# Nanobody replacements against a Cryobacterium WYL domain

The target surface covered by this nanobody combined a helix near the N-terminus, a patch of beta sheet and the loops beside them. It belonged to a WYL domain-containing protein from Cryobacterium.

Target sequence: MSALEQATVDQVTVNLTYTAAEGQTTRREVEPMIFALTAGQWKLVAWCRLREGIRWFALTRIQRATVTRHPCTGHQIEEIGKPPTLAHSVHF

Starting nanobody: EVQLVESGGGLVQPGGSLRLSCAASGFTLRRYDIAWFRQAPGKEREGVSGIISRYGATYYADSVKGRFTISSDNAKNTVYLQMNSLRPEDTAVYYCARTGRPFVLGHHESDMAYWGKGTLVTVSS

Co-folded model of the target and the binder:
Amino acid sequence: MSALEQATVDQVTVNLTYTAAEGQTTRREVEPMIFALTAGQWKLVAWCRLREGIRWFALTRIQRATVTRHPCTGHQIEEIGKPPTLAHSVHF
Amino acid sequence: EVQLVESGGGLVQPGGSLRLSCAASGFTLRRYDIAWFRQAPGKEREGVSGIISRYGATYYADSVKGRFTISSDNAKNTVYLQMNSLRPEDTAVYYCARTGRPFVLGHHESDMAYWGKGTLVTVSS
């Protein structure tokens, strides 16, 4: 949480080792944007450079977060969608 | 200290419009996300809309999308909820709320650290 928060403030990218709900673990560089809290569960809203889009990452599924020195490009969120507790707005 | 004060509630006929205001003090809107919740008699409080001030992004519950518009005025430190095409089921006490930390969006009432006192909206035919 604190390293990801600092990267968000500093506007630098983070390399995530992330395990999806299906069990597949991948690495991706993300641009952190905002933290969403849903019934006590933390999610990171970030631009995923791999997917070239906004993704929601469950913090409990982040196996490793490595802060980089790469500057974020400054993507916008036009509409964030439904809260993560709404069915199927969440993937990991 | 952090305070949120709602205003603009009242009685309106179905199909009418109201604009709610949430005046914030003790913090600046730019660093925080603000959400509107509502509670109808006998029902659980539910999320209505939110705005992510840093990115200018908005969120709406399905039941209000296309009818309600959230906005902010950073100079007045105030968030607005424009409610159009009001229906009897929109009758509720409307609350604005904020999470405890900047850059954090909360989606459930249990995620909020600060609440306004609410403003009553009654839509009656």
């Amino acid at each position: 949480m604190s390293a990801l928060e600092q990267a968000t403030v500093d506007q630098v990218t983070v390399n995530l080792t992330y395990t999806a709900a299906e069990g597949q673990t991948t690495r991706r560089e993300v641009e952190p944007m905002i933290f969403a809290l849903t019934a006590g569960q933390w999610k990171l809203v970030a631009w995923c450079r791999l997917r070239e889009g906004i993704r929601w990452f469950a913090l409990t599924r982040i196996q490793r977060a490595t802060v980089t020195r790469h500057p974020c490009t400054g993507h916008q969120i036009e509409e964030i969608g439904k809260p993560p507790t709404l069915a199927h707005s969440v993937h990991f | 200290e952090v305070q949120l004060v709602e205003s603009g509630g009242g009685l309106v006929q179905p199909g009418g419009s109201l604009r709610l205001s949430c005046a914030a003090s003790g913090f600046t809107l730019r660093r925080y996300d603000i959400a509107w919740f509502r509670q109808a008699p006998g029902k659980e409080r539910e999320g209505v809309s939110g705005i992510i001030s840093r990115y200018g992004a908005t969120y709406y519950a399905d039941s209000v999308k296309g009818r309600f518009t959230i906005s902010s005025d950073n100079a007045k430190n105030t968030v607005y909820l424009q409610m159009n095409s009001l229906r009897p089921e929109d009758t509720a006490v409307y609350y604005c709320a904020r999470t405890g930390r900047p850059f954090v969006l909360g989606h459930h009432e249990s995620d909020m650290a600060y609440w306004g006192k609410g403003t009553l909206v009654t839509v009656s035919s």

All structures and changes in binding described here were predicted, and none was measured. Numbering runs sequentially along each chain and follows no antibody scheme. Every replacement was made in the binder, and each mutant was built from and compared with the best design so far.

At the start, the binder's CDR2 loop rested on target M33, I34 and I77. Its CDR3 loop hydrogen-bonded to the backbone of target F35 and reached target E5 and W42.

## Y55V/F103L

Y55 in CDR2 lay against target M33, I34 and I77, while F103 in CDR3 shared a backbone hydrogen bond with target F35. The Y55V/F103L mutation boosted predicted affinity, and both replacements were carried forward.

V55 kept the I34 contact and gained a backbone hydrogen bond with I77. L103 kept the F35 bond and now packed against target T8 and I34, and binder H107 reached target T38. Smaller aliphatic side chains may have let the loops settle closer, though this mutant could not separate their contributions.

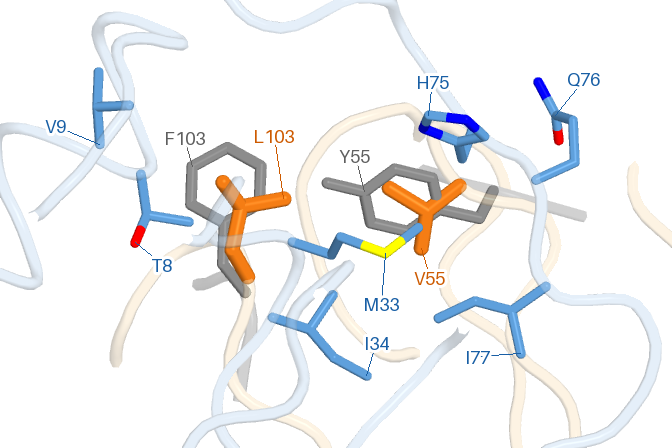
Y55V/F103L near target T8, M33, I34 and I77, with old side chains gray, new ones orange and target residues blue. Throughout, dashed lines are the polar contacts of just the one model drawn; the text follows the consensus of the predictions, so the two can differ.

## L103I/H108K

L103 touched target T8, I34 and F35, while H108, further along CDR3, only grazed target A39. The predicted verdict on L103I/H108K was greatly reduced binding.

The mutant could not be placed reliably on the target. Isoleucine branches closer to the backbone than leucine and might have crowded the F35 pairing, but the lysine's charge could also have been responsible.

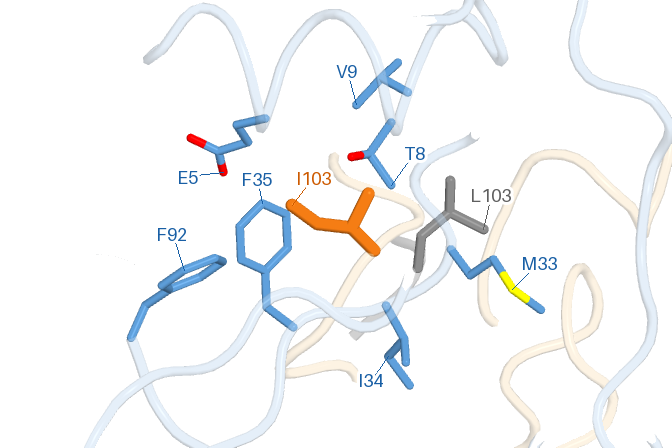
L103I beside target T8, V9, I34 and F35.

## L103V/V104I

L103 sat between target T8 and I34, and its neighbor V104 leaned on target L37 and W42. With L103V/V104I, recognition of the target was predicted to deteriorate sharply.

Again no trustworthy complex emerged. This mutant and the previous one shared a beta-branched residue at 103, suggesting that shape mattered there as well as hydrophobicity. Each carried another replacement, however, so the case remained open.

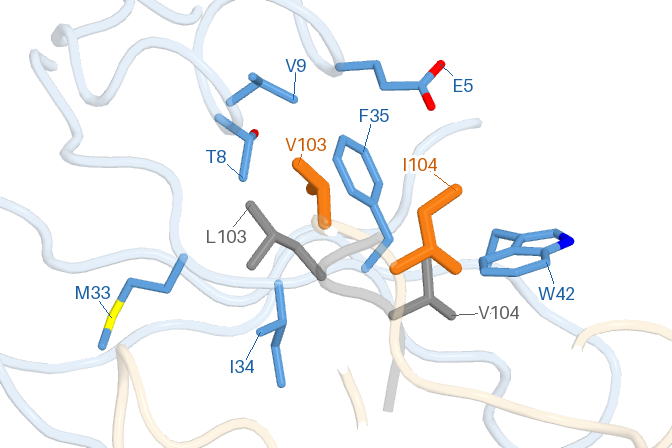
L103V/V104I near target T8, I34, F35 and W42.

## R101L

R101 in CDR3 formed a salt bridge with E5 on the target's helix. Carrying R101L, the nanobody was expected to be a much weaker binder than the best design so far.

The model gave no dependable binding position. Leucine has neither arginine's charge nor its reach, so losing the salt bridge probably removed an anchor for the loop.

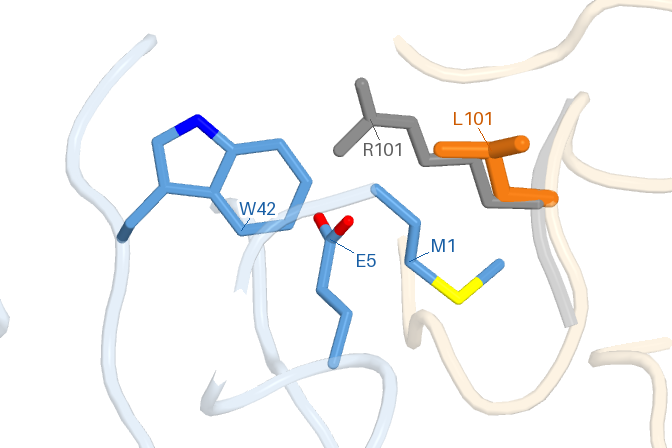
R101L beside target M1, E5 and W42.

## G56D/D111S

G56 in CDR2 lightly brushed target Q76, I77 and E78, and D111 in CDR3 rested against target L37. The G56D/D111S mutation severely compromised predicted affinity.

Its placement was too uncertain for contacts to be read. Aspartate may have brought unwelcome bulk and negative charge near E78, or D111 may have been supporting the shape of CDR3.

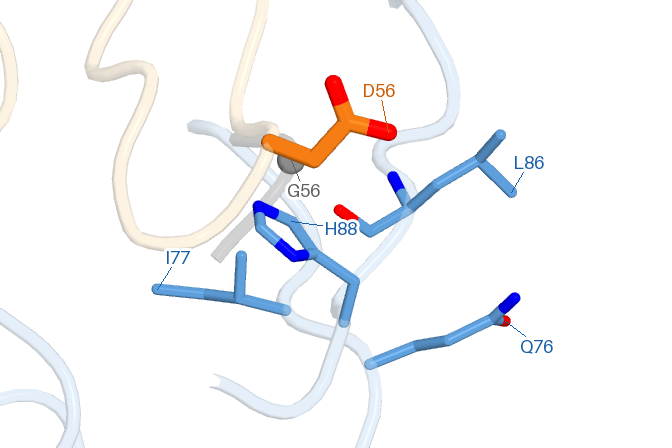
G56D near target Q76, I77, L86 and H88.

## R54Y/G56W

R54 in CDR2 lay against target Q11, and G56 skimmed the target loop around I77. For R54Y/G56W, the computed verdict was far weaker binding.

No convincing arrangement was found. The aromatic rings may have been too large for this close approach, and the arginine's charge was lost too. Neither replacement could be blamed individually.

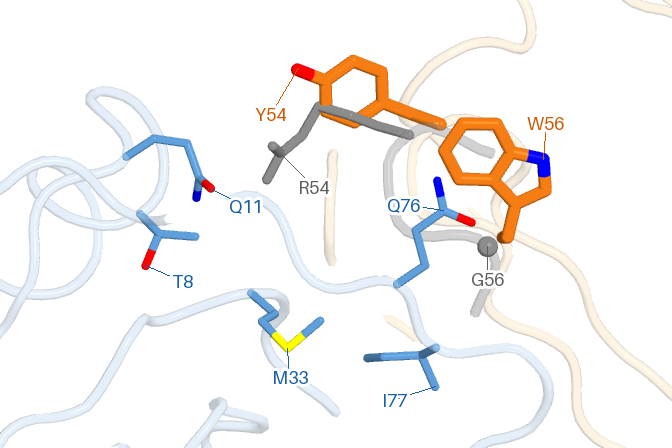
R54Y/G56W near target T8, Q11, Q76 and I77.

## I52M

I52 in CDR2 made only glancing contact with target I34. With I52M in place, modelled recognition of the target deteriorated.

Yet M52 packed against I34, and binder A57 gained contact with target I80. These additions did not explain the decline. Possibly the flexible methionine supported CDR2 less well than the branched isoleucine.

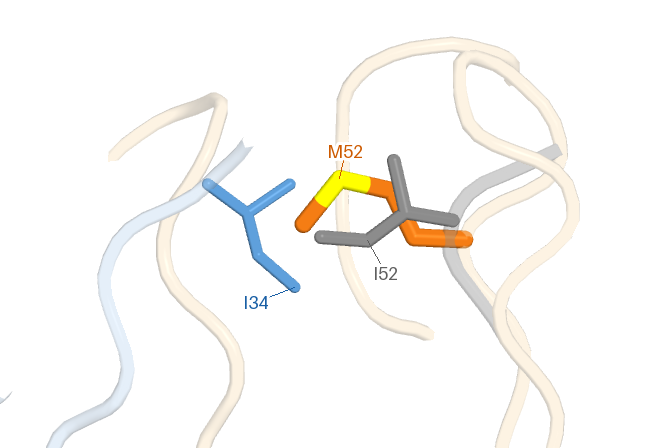
I52M beside target I34.

## R31L

R31 in CDR1 just reached target V9. Carrying R31L, the nanobody was predicted to be a stronger binder, and it became the best design so far.

L31 had no lasting target contact, but the interface changed elsewhere. Binder R54 hydrogen-bonded to the backbone of target T8 and V9, and through its own backbone to target Q76. Meanwhile, binder L105 and H107 lost their backbone bonds with target L37, and H107 lost its bond to target T38. The benefit was probably indirect: removing an arginine near the helix may have let R54 settle there.

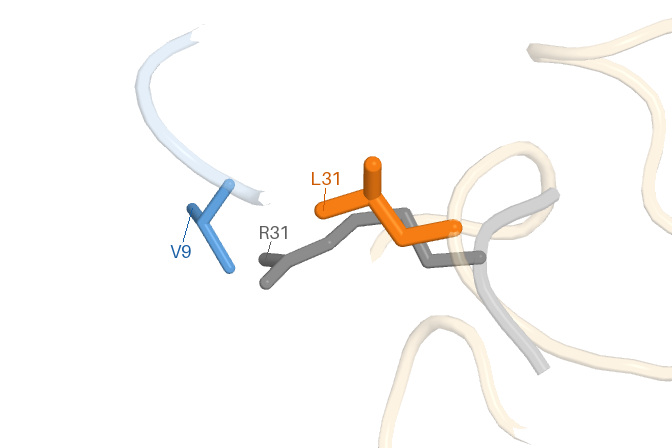
R31L near target V9.

## G56T/L105F

The backbone of G56 now hydrogen-bonded to target Q76. L105 in CDR3 paired with the backbone of target F35 and packed against target A36 and I80. The G56T/L105F mutation was computed to cut affinity steeply.

F105 kept leucine's contacts, while T56 added interactions with Q76 and a backbone bond with target E78. However, the binder shifted, and its V55 came away from target I34. The added bulk may have displaced CDR2. Every replacement of G56 fared badly, though always alongside another change.

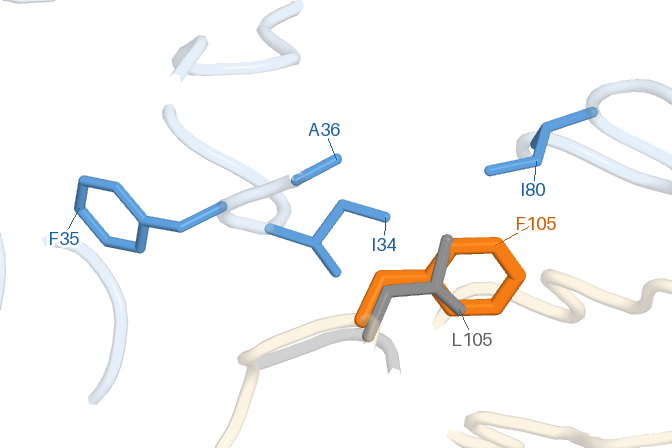
L105F among target I34, F35, A36 and I80.

## G106L

G106 in CDR3 had no persistent contact with the target. The verdict on G106L was a large drop in predicted binding.

L106 reached target L37 and W42, but binder L103 lost its packing against target I34. Glycine allows backbone angles that leucine disfavors, so the loop may have been strained in this sequence context.

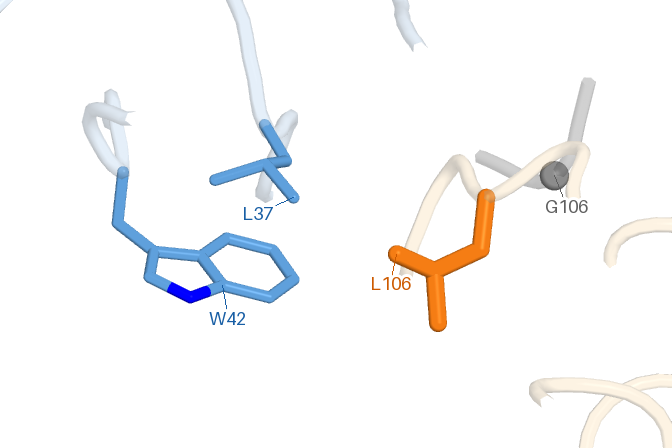
G106L beside target L37 and W42.

## A57L/H108L

A57 in CDR2 shared a backbone bond with target I77 and packed against target I77 and I80. H108 had no stable target partner. With A57L/H108L, recognition was predicted to improve, and both replacements were kept.

L57 only grazed target I34 and I77, and L108 remained without a partner. Binder H107 gained a hydrogen bond to the backbone of target S89, while binder T58 and L105 lost their contacts with target I80. The contacts did not clearly explain the gain, although a resettling of CDR3 toward S89 may have helped.

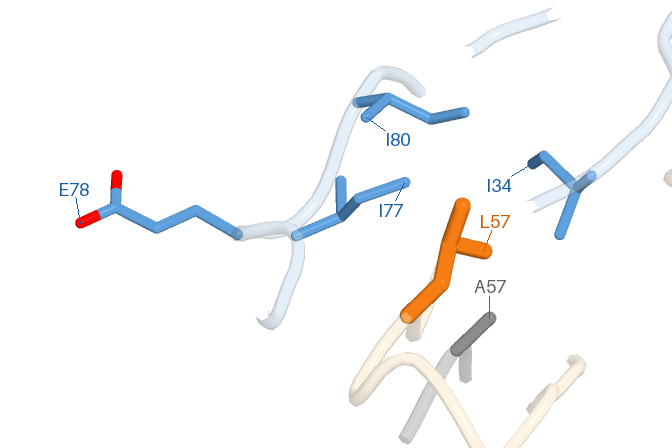
A57L near target I34, I77, E78 and I80.

## G106L with L57 and L108 present

In the updated design, G106 still made no regular target contact. Carrying G106L, this nanobody was modelled as a far weaker binder than the best design so far.

L106 again lay against target L37 and W42, this time with no contacts lost elsewhere. The contacts therefore offered no explanation, leaving loop strain as a plausible guess.

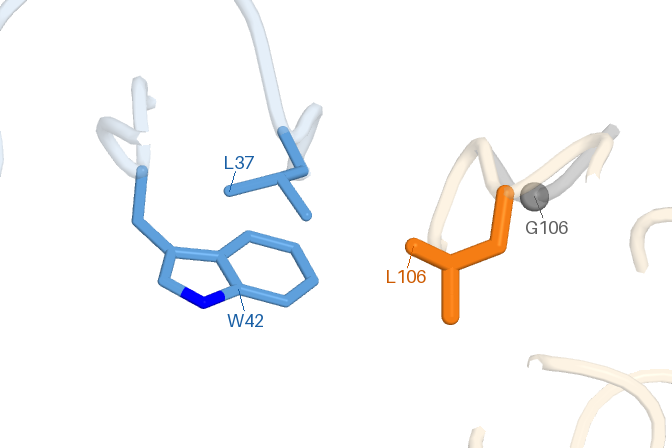
G106L near target L37 and W42, with the old binder laid onto the new pose.

## V55Y/L108H

V55 nestled against target M33, I34 and I77 and shared a backbone bond with I77, whereas L108 had no settled contact. The V55Y/L108H mutation, which restored the starting residues at both positions, heavily compromised predicted affinity.

Y55 touched the same residues and hydrogen-bonded to the backbone of M33, but lost the I77 bond. H108 found no partner. The binder moved, and its R54 and G56 both let go of target Q76, suggesting that the ring pushed CDR2 out of position.

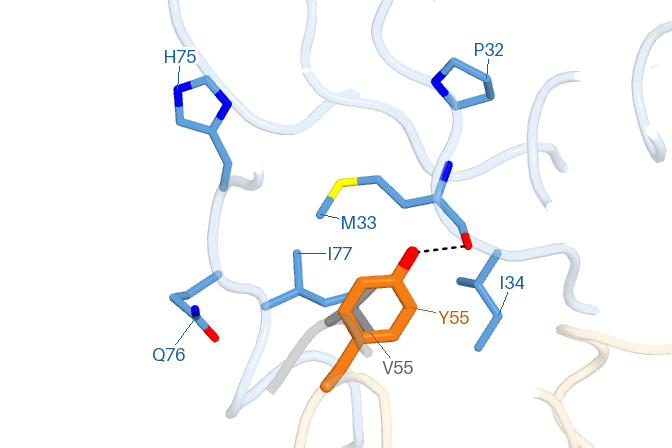
V55Y among target M33, I34, Q76 and I77.

## V55Y

Here only V55, with its packing against target M33, I34 and I77 and its backbone bond to I77, was replaced. The computed verdict on V55Y was much reduced binding.

Tyrosine again traded the I77 bond for one to the backbone of M33, and the binder moved. Both Y55 and binder L103 lost I34, and binder H107 lost target S89 and V90. Tyrosine alone was thus enough to cause a large predicted loss, supporting the inference that this site suited a compact side chain.

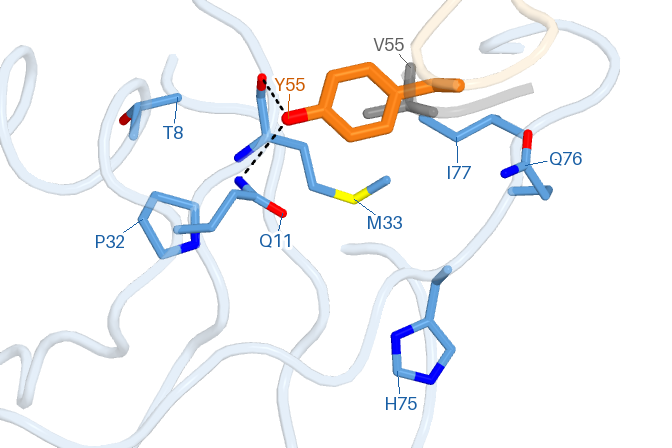
V55Y near target T8, M33, Q76 and I77.

## L105W

L105 paired with the backbone of target F35 and now packed against target A36 and V90. With L105W, recognition was expected to deteriorate.

W105 kept the F35 bond and spread across target I34, A36, W56 and A87. The binder shifted, however, and its H107 lost the bond to target S89. As may have happened with phenylalanine, the ring seemed to fit only by moving the rest of the interface.

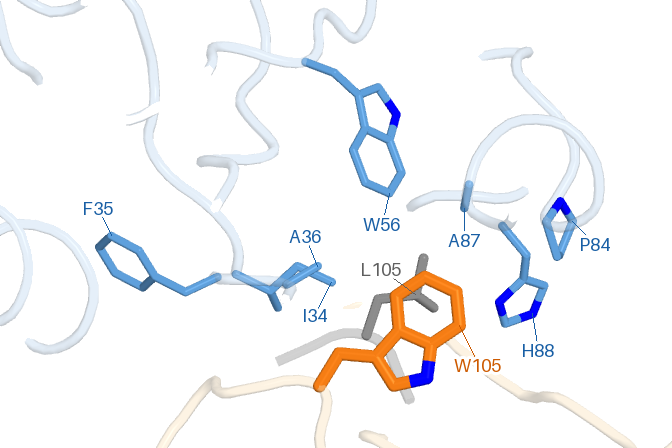
L105W among target I34, F35, A36, W56 and A87.

## G106L/E109P

Neither G106 nor E109, both in CDR3, touched the target consistently. Carrying G106L/E109P, the nanobody was predicted to bind about as well as the best design so far, which was retained.

L106 again met target L37 and W42, while P109 had no steady contact. Binder L105 gained target I34, and binder H107 lost its bond to target S89. Since G106L alone had been very costly in the same design, proline apparently compensated, perhaps by favoring a loop shape that accommodated leucine. E109P was not tried alone.

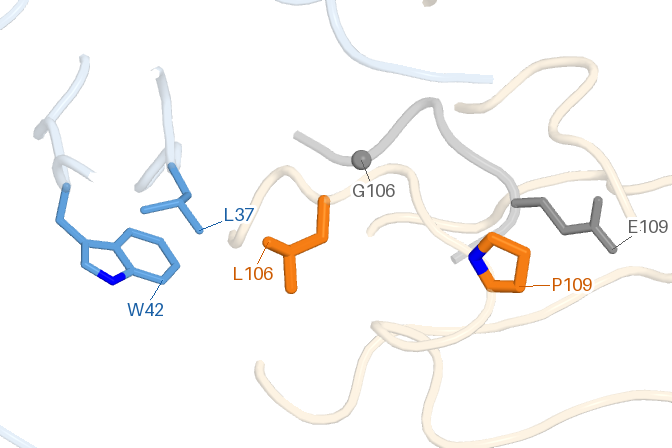
G106L/E109P near target L37 and W42.

## V55T/Y59K

V55 occupied the hydrophobic patch of target M33, I34 and I77, while Y59 in CDR2 had no enduring target contact. The V55T/Y59K mutation sharply lowered predicted affinity.

The mutant had no credible position on the target. Threonine resembles valine in shape but would put a hydroxyl into a nonpolar site. The lysine might equally have disturbed the binder.

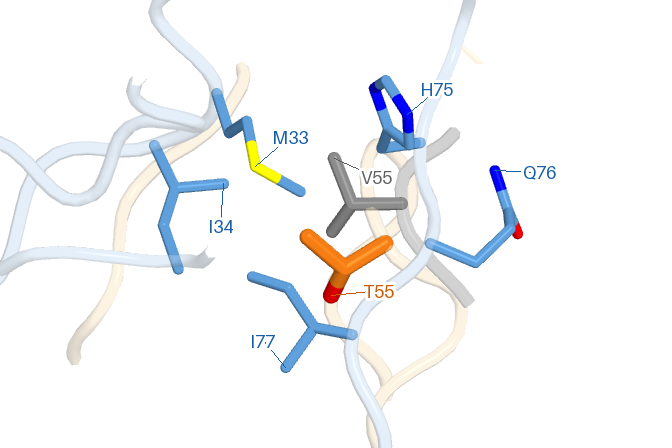
V55T near target M33, I34 and I77, with the mutant laid onto the earlier design's pose.

## The final design

The best design overall carried R31L/Y55V/A57L/F103L/H108L. It was predicted to bind far better than the starting nanobody, although its modelled interface was only moderately certain.

Final sequence: EVQLVESGGGLVQPGGSLRLSCAASGFTLRLYDIAWFRQAPGKEREGVSGIISRVGLTYYADSVKGRFTISSDNAKNTVYLQMNSLRPEDTAVYYCARTGRPLVLGHLESDMAYWGKGTLVTVSS

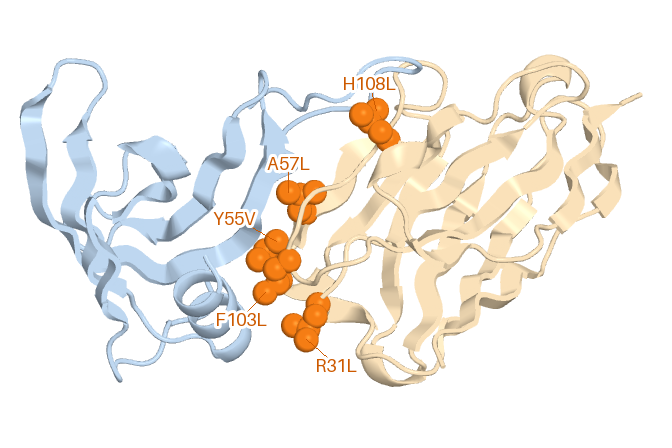
The whole final complex, with the target pale blue, the binder pale orange and side chains that differ from the start as orange spheres.

## What this target wants from a binder

The predictions favored compact hydrophobic side chains supported by backbone hydrogen bonds. In CDR2, that meant valine at 55 against target M33, I34 and I77. In CDR3, it meant leucines at 103 and 105 pairing with target F35, with V104 against target W42.

Around this core, the models favored arginine at binder position 101 for target E5 and at 54 for the backbone of target T8 and V9. Binder G56 lay close to target Q76, and binder H107 met target S89 and V90. Leucine at 31, and the leucines at 57 and 108 together, appeared to help indirectly.

The predictions argued against leucine at binder position 101, tyrosine at 55, tryptophan at 105, methionine at 52, and leucine at 106 without proline at 109. Beta-branched residues at 103, threonine at 55 and any side chain at 56 were also suspect, though tested only in combination. Extra contacts often accompanied weaker predicted binding, so the models favored side chains that fitted without displacing the loops.